Substitutions in a nanobody against a HEAT repeat protein

The target is a HEAT repeat domain-containing protein from a Dehalococcoidia bacterium.

Target sequence: MKDIAELTKQLGEKDSGMRRSAAELLGSTADETVIDALIPVLKDENRFVRQEAVLALKKIGGSRAAEHLTQALNTEKNEFVRDFIKMALERLQSKESASS

Starting nanobody, numbered sequentially: QVQLVESGGGSVQAGGSLRLSCAASGVTGSLLFMGWFRQAPGKQREFVAAINVKTGRTYYADSVKGRFTITRDNAKNTMYLQMDSLKPEDTAVYYCNAYVYDEDYGVREYWGQGTQVTVSS

Here is the predicted structure of the unmutated complex.
């Protein structure tokens, strides 16, 4: 099992499948400390890596994740990924309300 | 658990048509997006088409726009991909995928087993 430091290094791999896998696994840690590592992944050249970063941030949750997802809408040009971000933001608000 | 079952693949001559189906079963949460990806031999898996379940908005890769049409039957949780004007370049294994929201587990991604589409020149 790779730890957070190893997964963060994997986010820089040439192969987009490896970058996507790292983002998924980092999101599964449910650890807010990985948010900083995921922020630049929201601008990855590969749309599927960007989608995985969105899912990872949504899974971690919290106001920092929501803030960075909102900012990603300002720069994301792919229409599906934009709607994917909007869905993640909507679910973050719903999850936070349900758990309160 | 959620299962995605593709059908409708096969062999066809260039210029022909095929219709793929993807049936989603075991969905206990909210079905958010459904889509199609494909993987040709020696290539990376690539996006083909998707549909936003809530809004009905559709999305297409440039390479298939105008030739492929994605639709959905809300009553059956079944998505369709009508593939017209097929080209040898469309030869690939086509995978259905879906994003499902569950209040306890969040958004989860599911994949089908794939269905082969072969287009002969």

All structures and binding outcomes here come from computation, not measurement.

Trial 1. Do L32K and V107D weaken the binder's hold relative to the template, the best design so far?

Prediction: Yes, the hold is reduced. In the starting template, CDR1's L32 rests against target M87, and CDR3's V107 against target L55, K58 and M87. The variant has no reliable pose, perhaps because charges suit this largely nonpolar patch poorly.

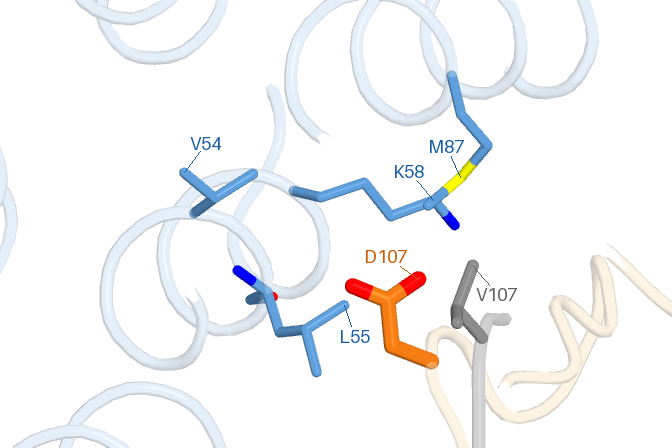
V107D overlaid on the template's pose near target V54, L55, K58 and M87, with the old side chain gray, the new one orange and target residues blue. Only one of the repeated predictions is pictured each time, with dashes for its possible hydrogen bonds; the discussion ignores those that don't recur across predictions.

Trial 2. Consider A50H with Y99R. Does the pair raise, lower or preserve binding?

Prediction: It lowers it. A50 in CDR2 lies against target F80, while Y99 in CDR3 hydrogen-bonds to target Q51 and packs against F84. The variant cannot be placed confidently. Crowding at 50 or charge at 99 could be responsible.

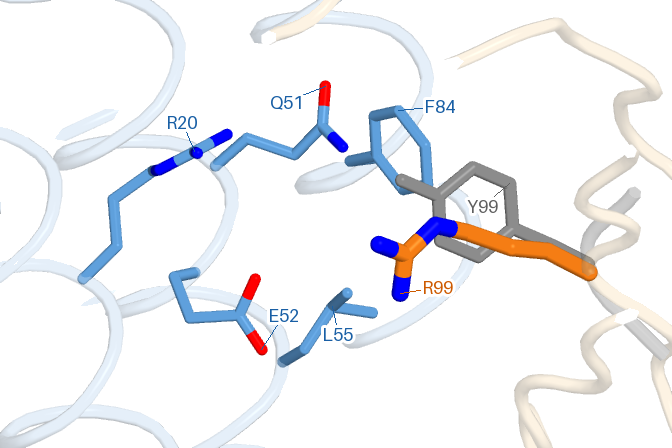
Y99R with target R20, Q51, E52, L55 and F84.

Trial 3. Does the R108L variant lose affinity for the target?

Prediction: Yes, affinity is lost. R108 in CDR3 makes no lasting contact with the target, yet the leucine variant's pose is uncertain. The contacts do not explain this.

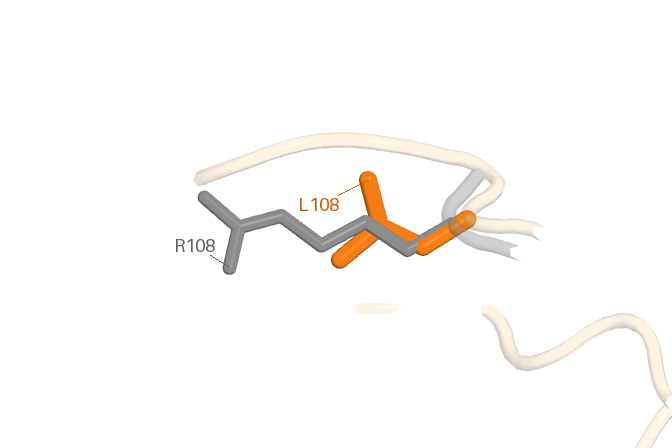
R108L, with no target residue close enough to draw.

Trial 4. Do R57Y and Y99I loosen the binder's hold?

Prediction: Yes, it loosens. R57 in CDR2 forms salt bridges with target E79 and D83, which tyrosine cannot make, and isoleucine lacks Y99's hydroxyl for target Q51. No dependable pose emerges, and the two effects cannot be separated.

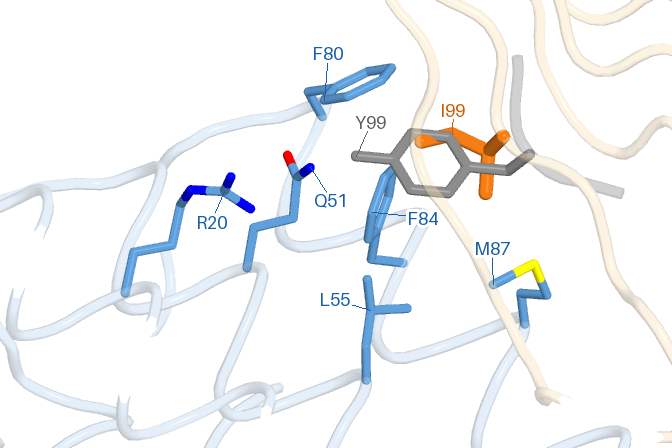
Y99I with target R20, Q51, L55, F80, F84 and M87.

Trial 5. Take Y99L alone. Does binding rise, fall or stay level?

Prediction: It falls, and the pose becomes uncertain. Leucine is hydrophobic but has neither a ring to set against target F84 nor a hydroxyl for Q51. This single substitution suggests that nonpolar bulk is not enough here.

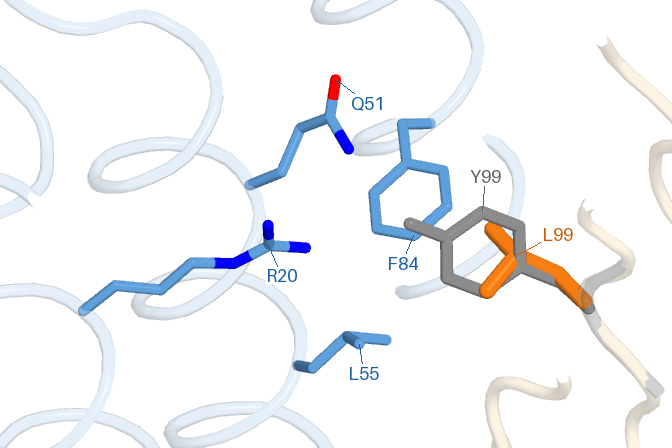
Y99L overlaid on the template's pose near target R20, Q51, L55 and F84.

Trial 6. Does the variant with L32P and R57L lose affinity?

Prediction: Yes, it does, and no clear placement is found. Proline replaces the leucine touching target M87 and may distort CDR1, while leucine at 57 cannot pair with the acidic target residues E79 and D83. Either could matter.

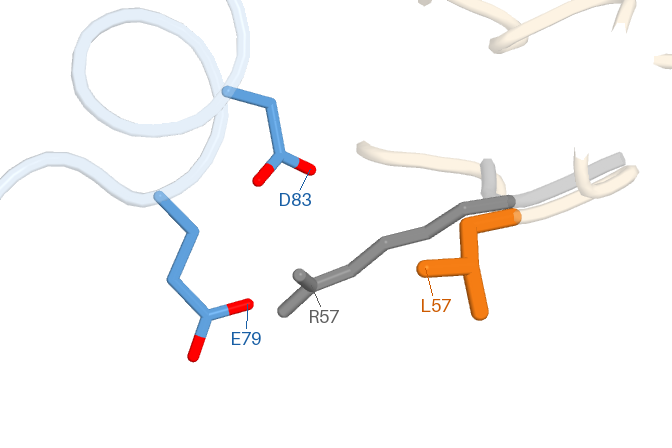
R57L overlaid on the template's pose near target E79 and D83.

Trial 7. Do Y99R and Y101R reduce the binder's grip?

Prediction: Yes, the grip is reduced. In the template, Y101 in CDR3 lies against target R91. The variant has no trustworthy pose. Arginine at 101 might repel R91, though losing Y99's contacts with target Q51 and F84 could suffice.

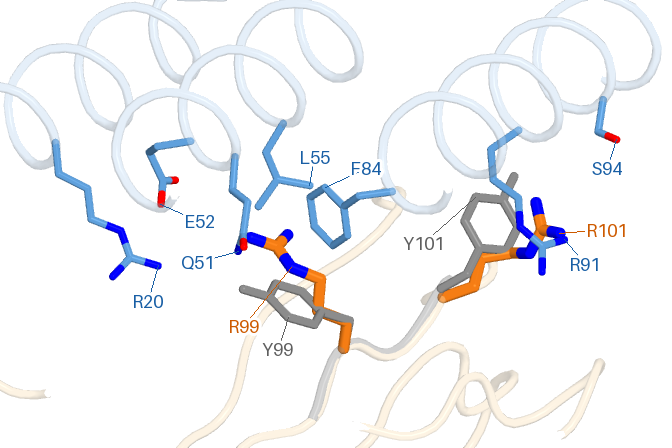
Y99R and Y101R overlaid on the template's pose near target R20, Q51, E52, L55, F84, R91 and S94.

Trial 8. Consider Y99H with Y101F. Is binding raised, lowered or preserved?

Prediction: It is lowered, with the pose unresolved. Both positions keep a ring, but histidine may be too short to serve target Q51 and F84 as Y99 does. Phenylalanine's effect beside target R91 is not isolated.

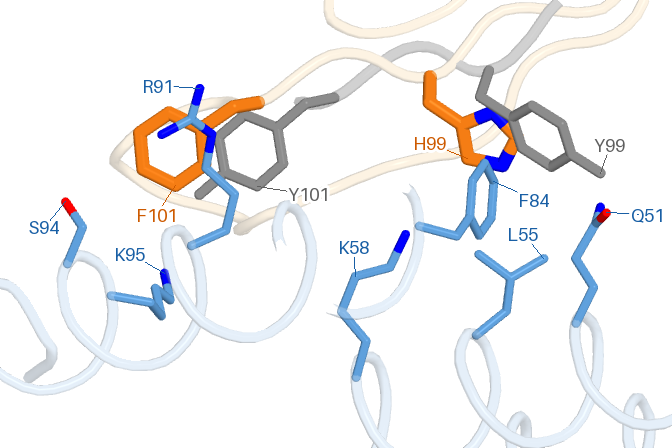
Y99H and Y101F with target Q51, L55, K58, F84, R91, S94 and K95.

Trial 9. Do F33I and E109V cost the binder affinity?

Prediction: Yes, affinity drops. F33 in CDR1 nestles against target F80, F84 and M87, and E109 in CDR3 forms a salt bridge with target R20. The variant is not docked convincingly, plausibly for want of the ring, the charge or both.

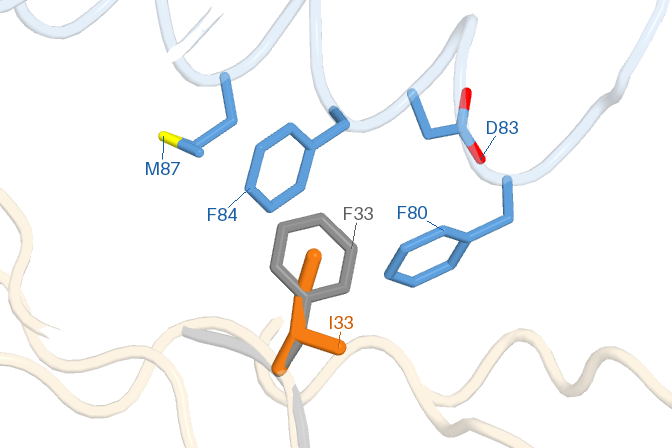
F33I overlaid on the template's pose near target F80, D83, F84 and M87.

Trial 10. Do R57N and Y101Q weaken the binder's hold?

Prediction: No, the hold becomes much firmer. N57 gives up the salt bridges to target E79 and D83 and makes no steady contact, but binder N52 gains a hydrogen bond to D83. Q101 trades packing on target R91 for a hydrogen bond to K58. A shorter residue at 57 may give N52 access, and an amide may suit the basic surface near 101, but neither substitution can be credited alone. Both enter the template.

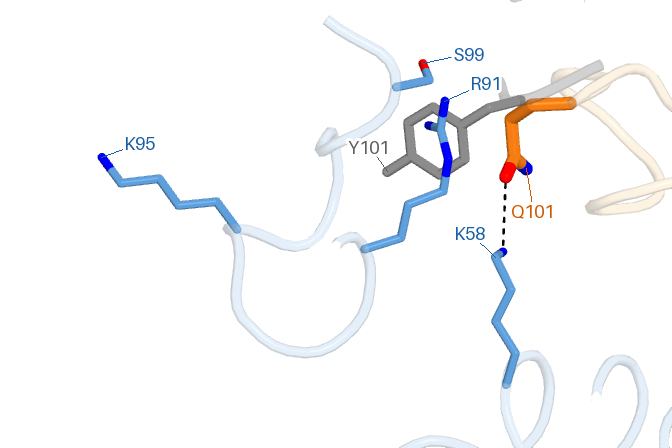
Y101Q with target K58, R91, K95 and S99.

Trial 11. Consider N52H. Does it raise, lower or preserve binding?

Prediction: It lowers it sharply. N52 in CDR2 hydrogen-bonds to target D83, and with histidine there the pose is unreliable. The larger ring probably cannot reproduce the amide's fit.

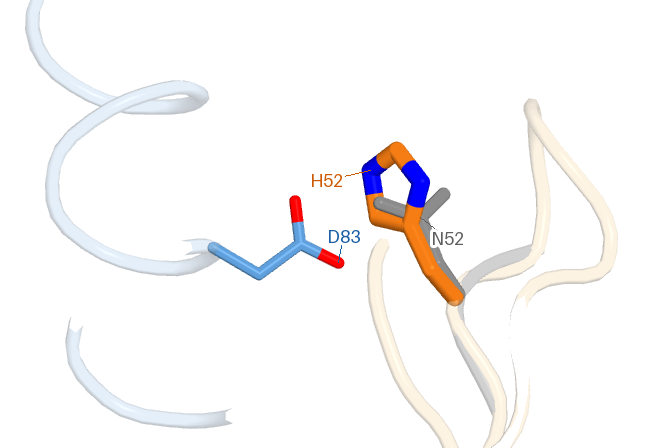
N52H overlaid on the template's pose near target D83.

Trial 12. Does the variant with Y59T and E109Q lose affinity?

Prediction: Yes, a great deal, and its placement is uncertain. Y59 in CDR2 lies across target E79, F80 and D83 and hydrogen-bonds to D83, a span threonine is probably too short to cover. Glutamine also removes the charge that pairs E109 with target R20. Their shares are unknown.

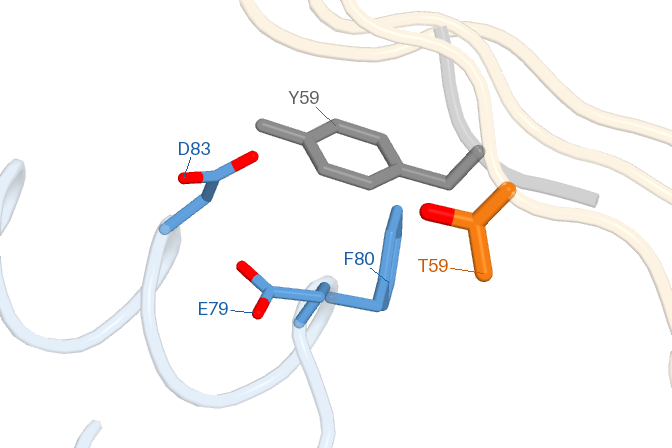
Y59T with target E79, F80 and D83.

Trial 13. Do Y105D and G106N loosen the binder's hold?

Prediction: No, it becomes firmer. In the template's CDR3, Y105 only grazes target K59 and G106 has no stable contact. D105 forms salt bridges with target K58 and K95, packs against K95 and makes a backbone hydrogen bond to K58, while N106 brushes K59. An acid plausibly suits these lysines, though its effect is not isolated. Both substitutions are carried forward.

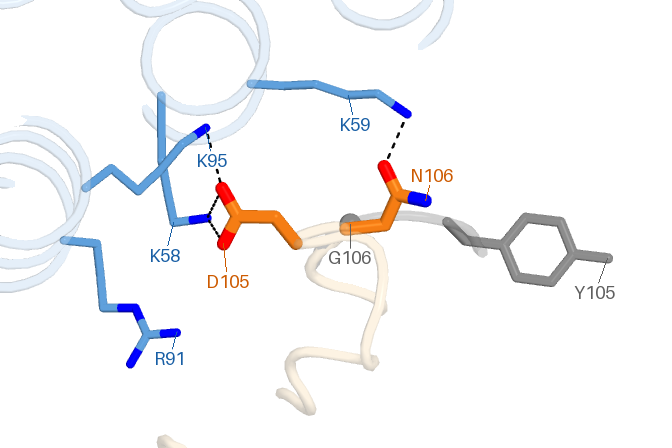
Y105D and G106N, with the earlier binder overlaid on the new pose, near target K58, K59, R91 and K95.

Trial 14. Take T28I with Q101W. Does binding rise, fall or stay level?

Prediction: It falls steeply. Position 28 in CDR1 has no steady target contact in either form. In the current template, Q101 packs against and hydrogen-bonds to target R91. Tryptophan packs against K58 and R91 but loses that bond. Binder D105 gains packing on R91, while binder V107 loses it on K58. The bulky ring may disturb the loop, though T28I could contribute.

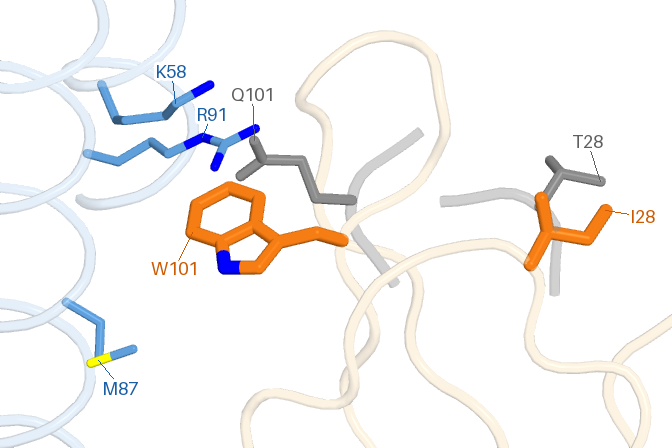
Q101W and T28I, with target K58, M87 and R91 drawn.

Trial 15. Does the variant with G29D and Q101Y lose affinity?

Prediction: Yes, affinity is lost. Neither glycine nor aspartate at 29 in CDR1 engages the target. The restored Y101 packs against target R91 without the hydrogen bond, and binder V107 again loses contact with target K58. The echo of tryptophan suggests that glutamine fits better than a large ring, although G29D clouds the comparison.

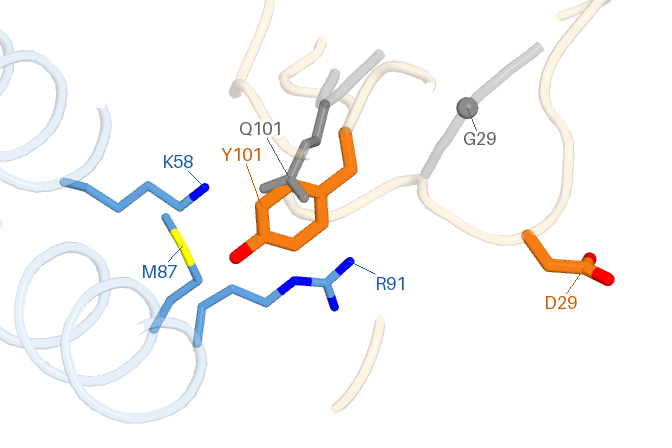
Q101Y and G29D, with target K58, M87 and R91 drawn.

Trial 16. Does V100A reduce the binder's grip?

Prediction: No, the grip becomes firmer. Neither residue at this CDR3 position touches the target consistently, and binder D105 even loses its salt bridge with target K58. The contacts do not account for the gain. V100A joins the template.

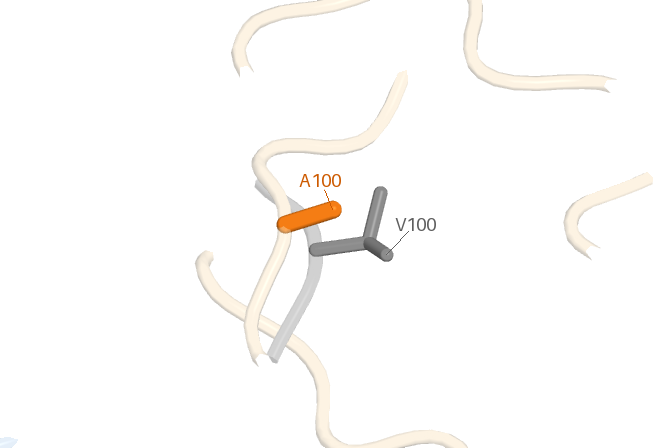
V100A, with no target residue close enough to draw.

The best design overall carries R57N, V100A, Y101Q, Y105D and G106N. It is predicted to bind far better than the start, with moderate confidence in its interface.

Final sequence: QVQLVESGGGSVQAGGSLRLSCAASGVTGSLLFMGWFRQAPGKQREFVAAINVKTGNTYYADSVKGRFTITRDNAKNTMYLQMDSLKPEDTAVYYCNAYAQDEDDNVREYWGQGTQVTVSS

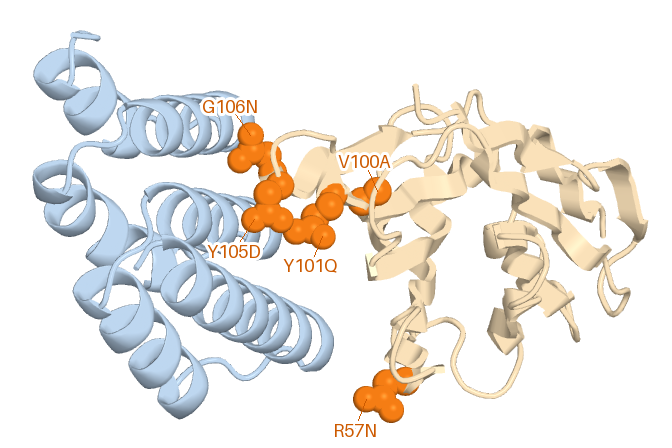
The final complex, with the target pale blue, the binder pale orange and side chains that differ from the start as orange spheres.

The predictions favor nonpolar cover for the target's helical patch of L55, F80, F84 and M87, supplied by binder L32, F33, A50 and V107, with framework F37 and F47 against target F48 and R47. They favor tyrosine at binder 99, reaching target Q51 and F84, and at 59, which joins binder N52 in hydrogen-bonding to target D83. Binder K54 and E109 supply opposite charges to target E90 and R20. Near target K58, K59 and R91, they favor compact polar or acidic side chains: Q101, D105 and N106. Binder N57 and A100 are also favored, despite lacking steady contacts.

The clearest changes to avoid, each predicted to weaken binding alone, are N52H, Y99L and R108L. Paired substitutions also caution against charges on the nonpolar patch, shorter side chains at 33 or 59, a neutral residue at 109 and large rings at 101.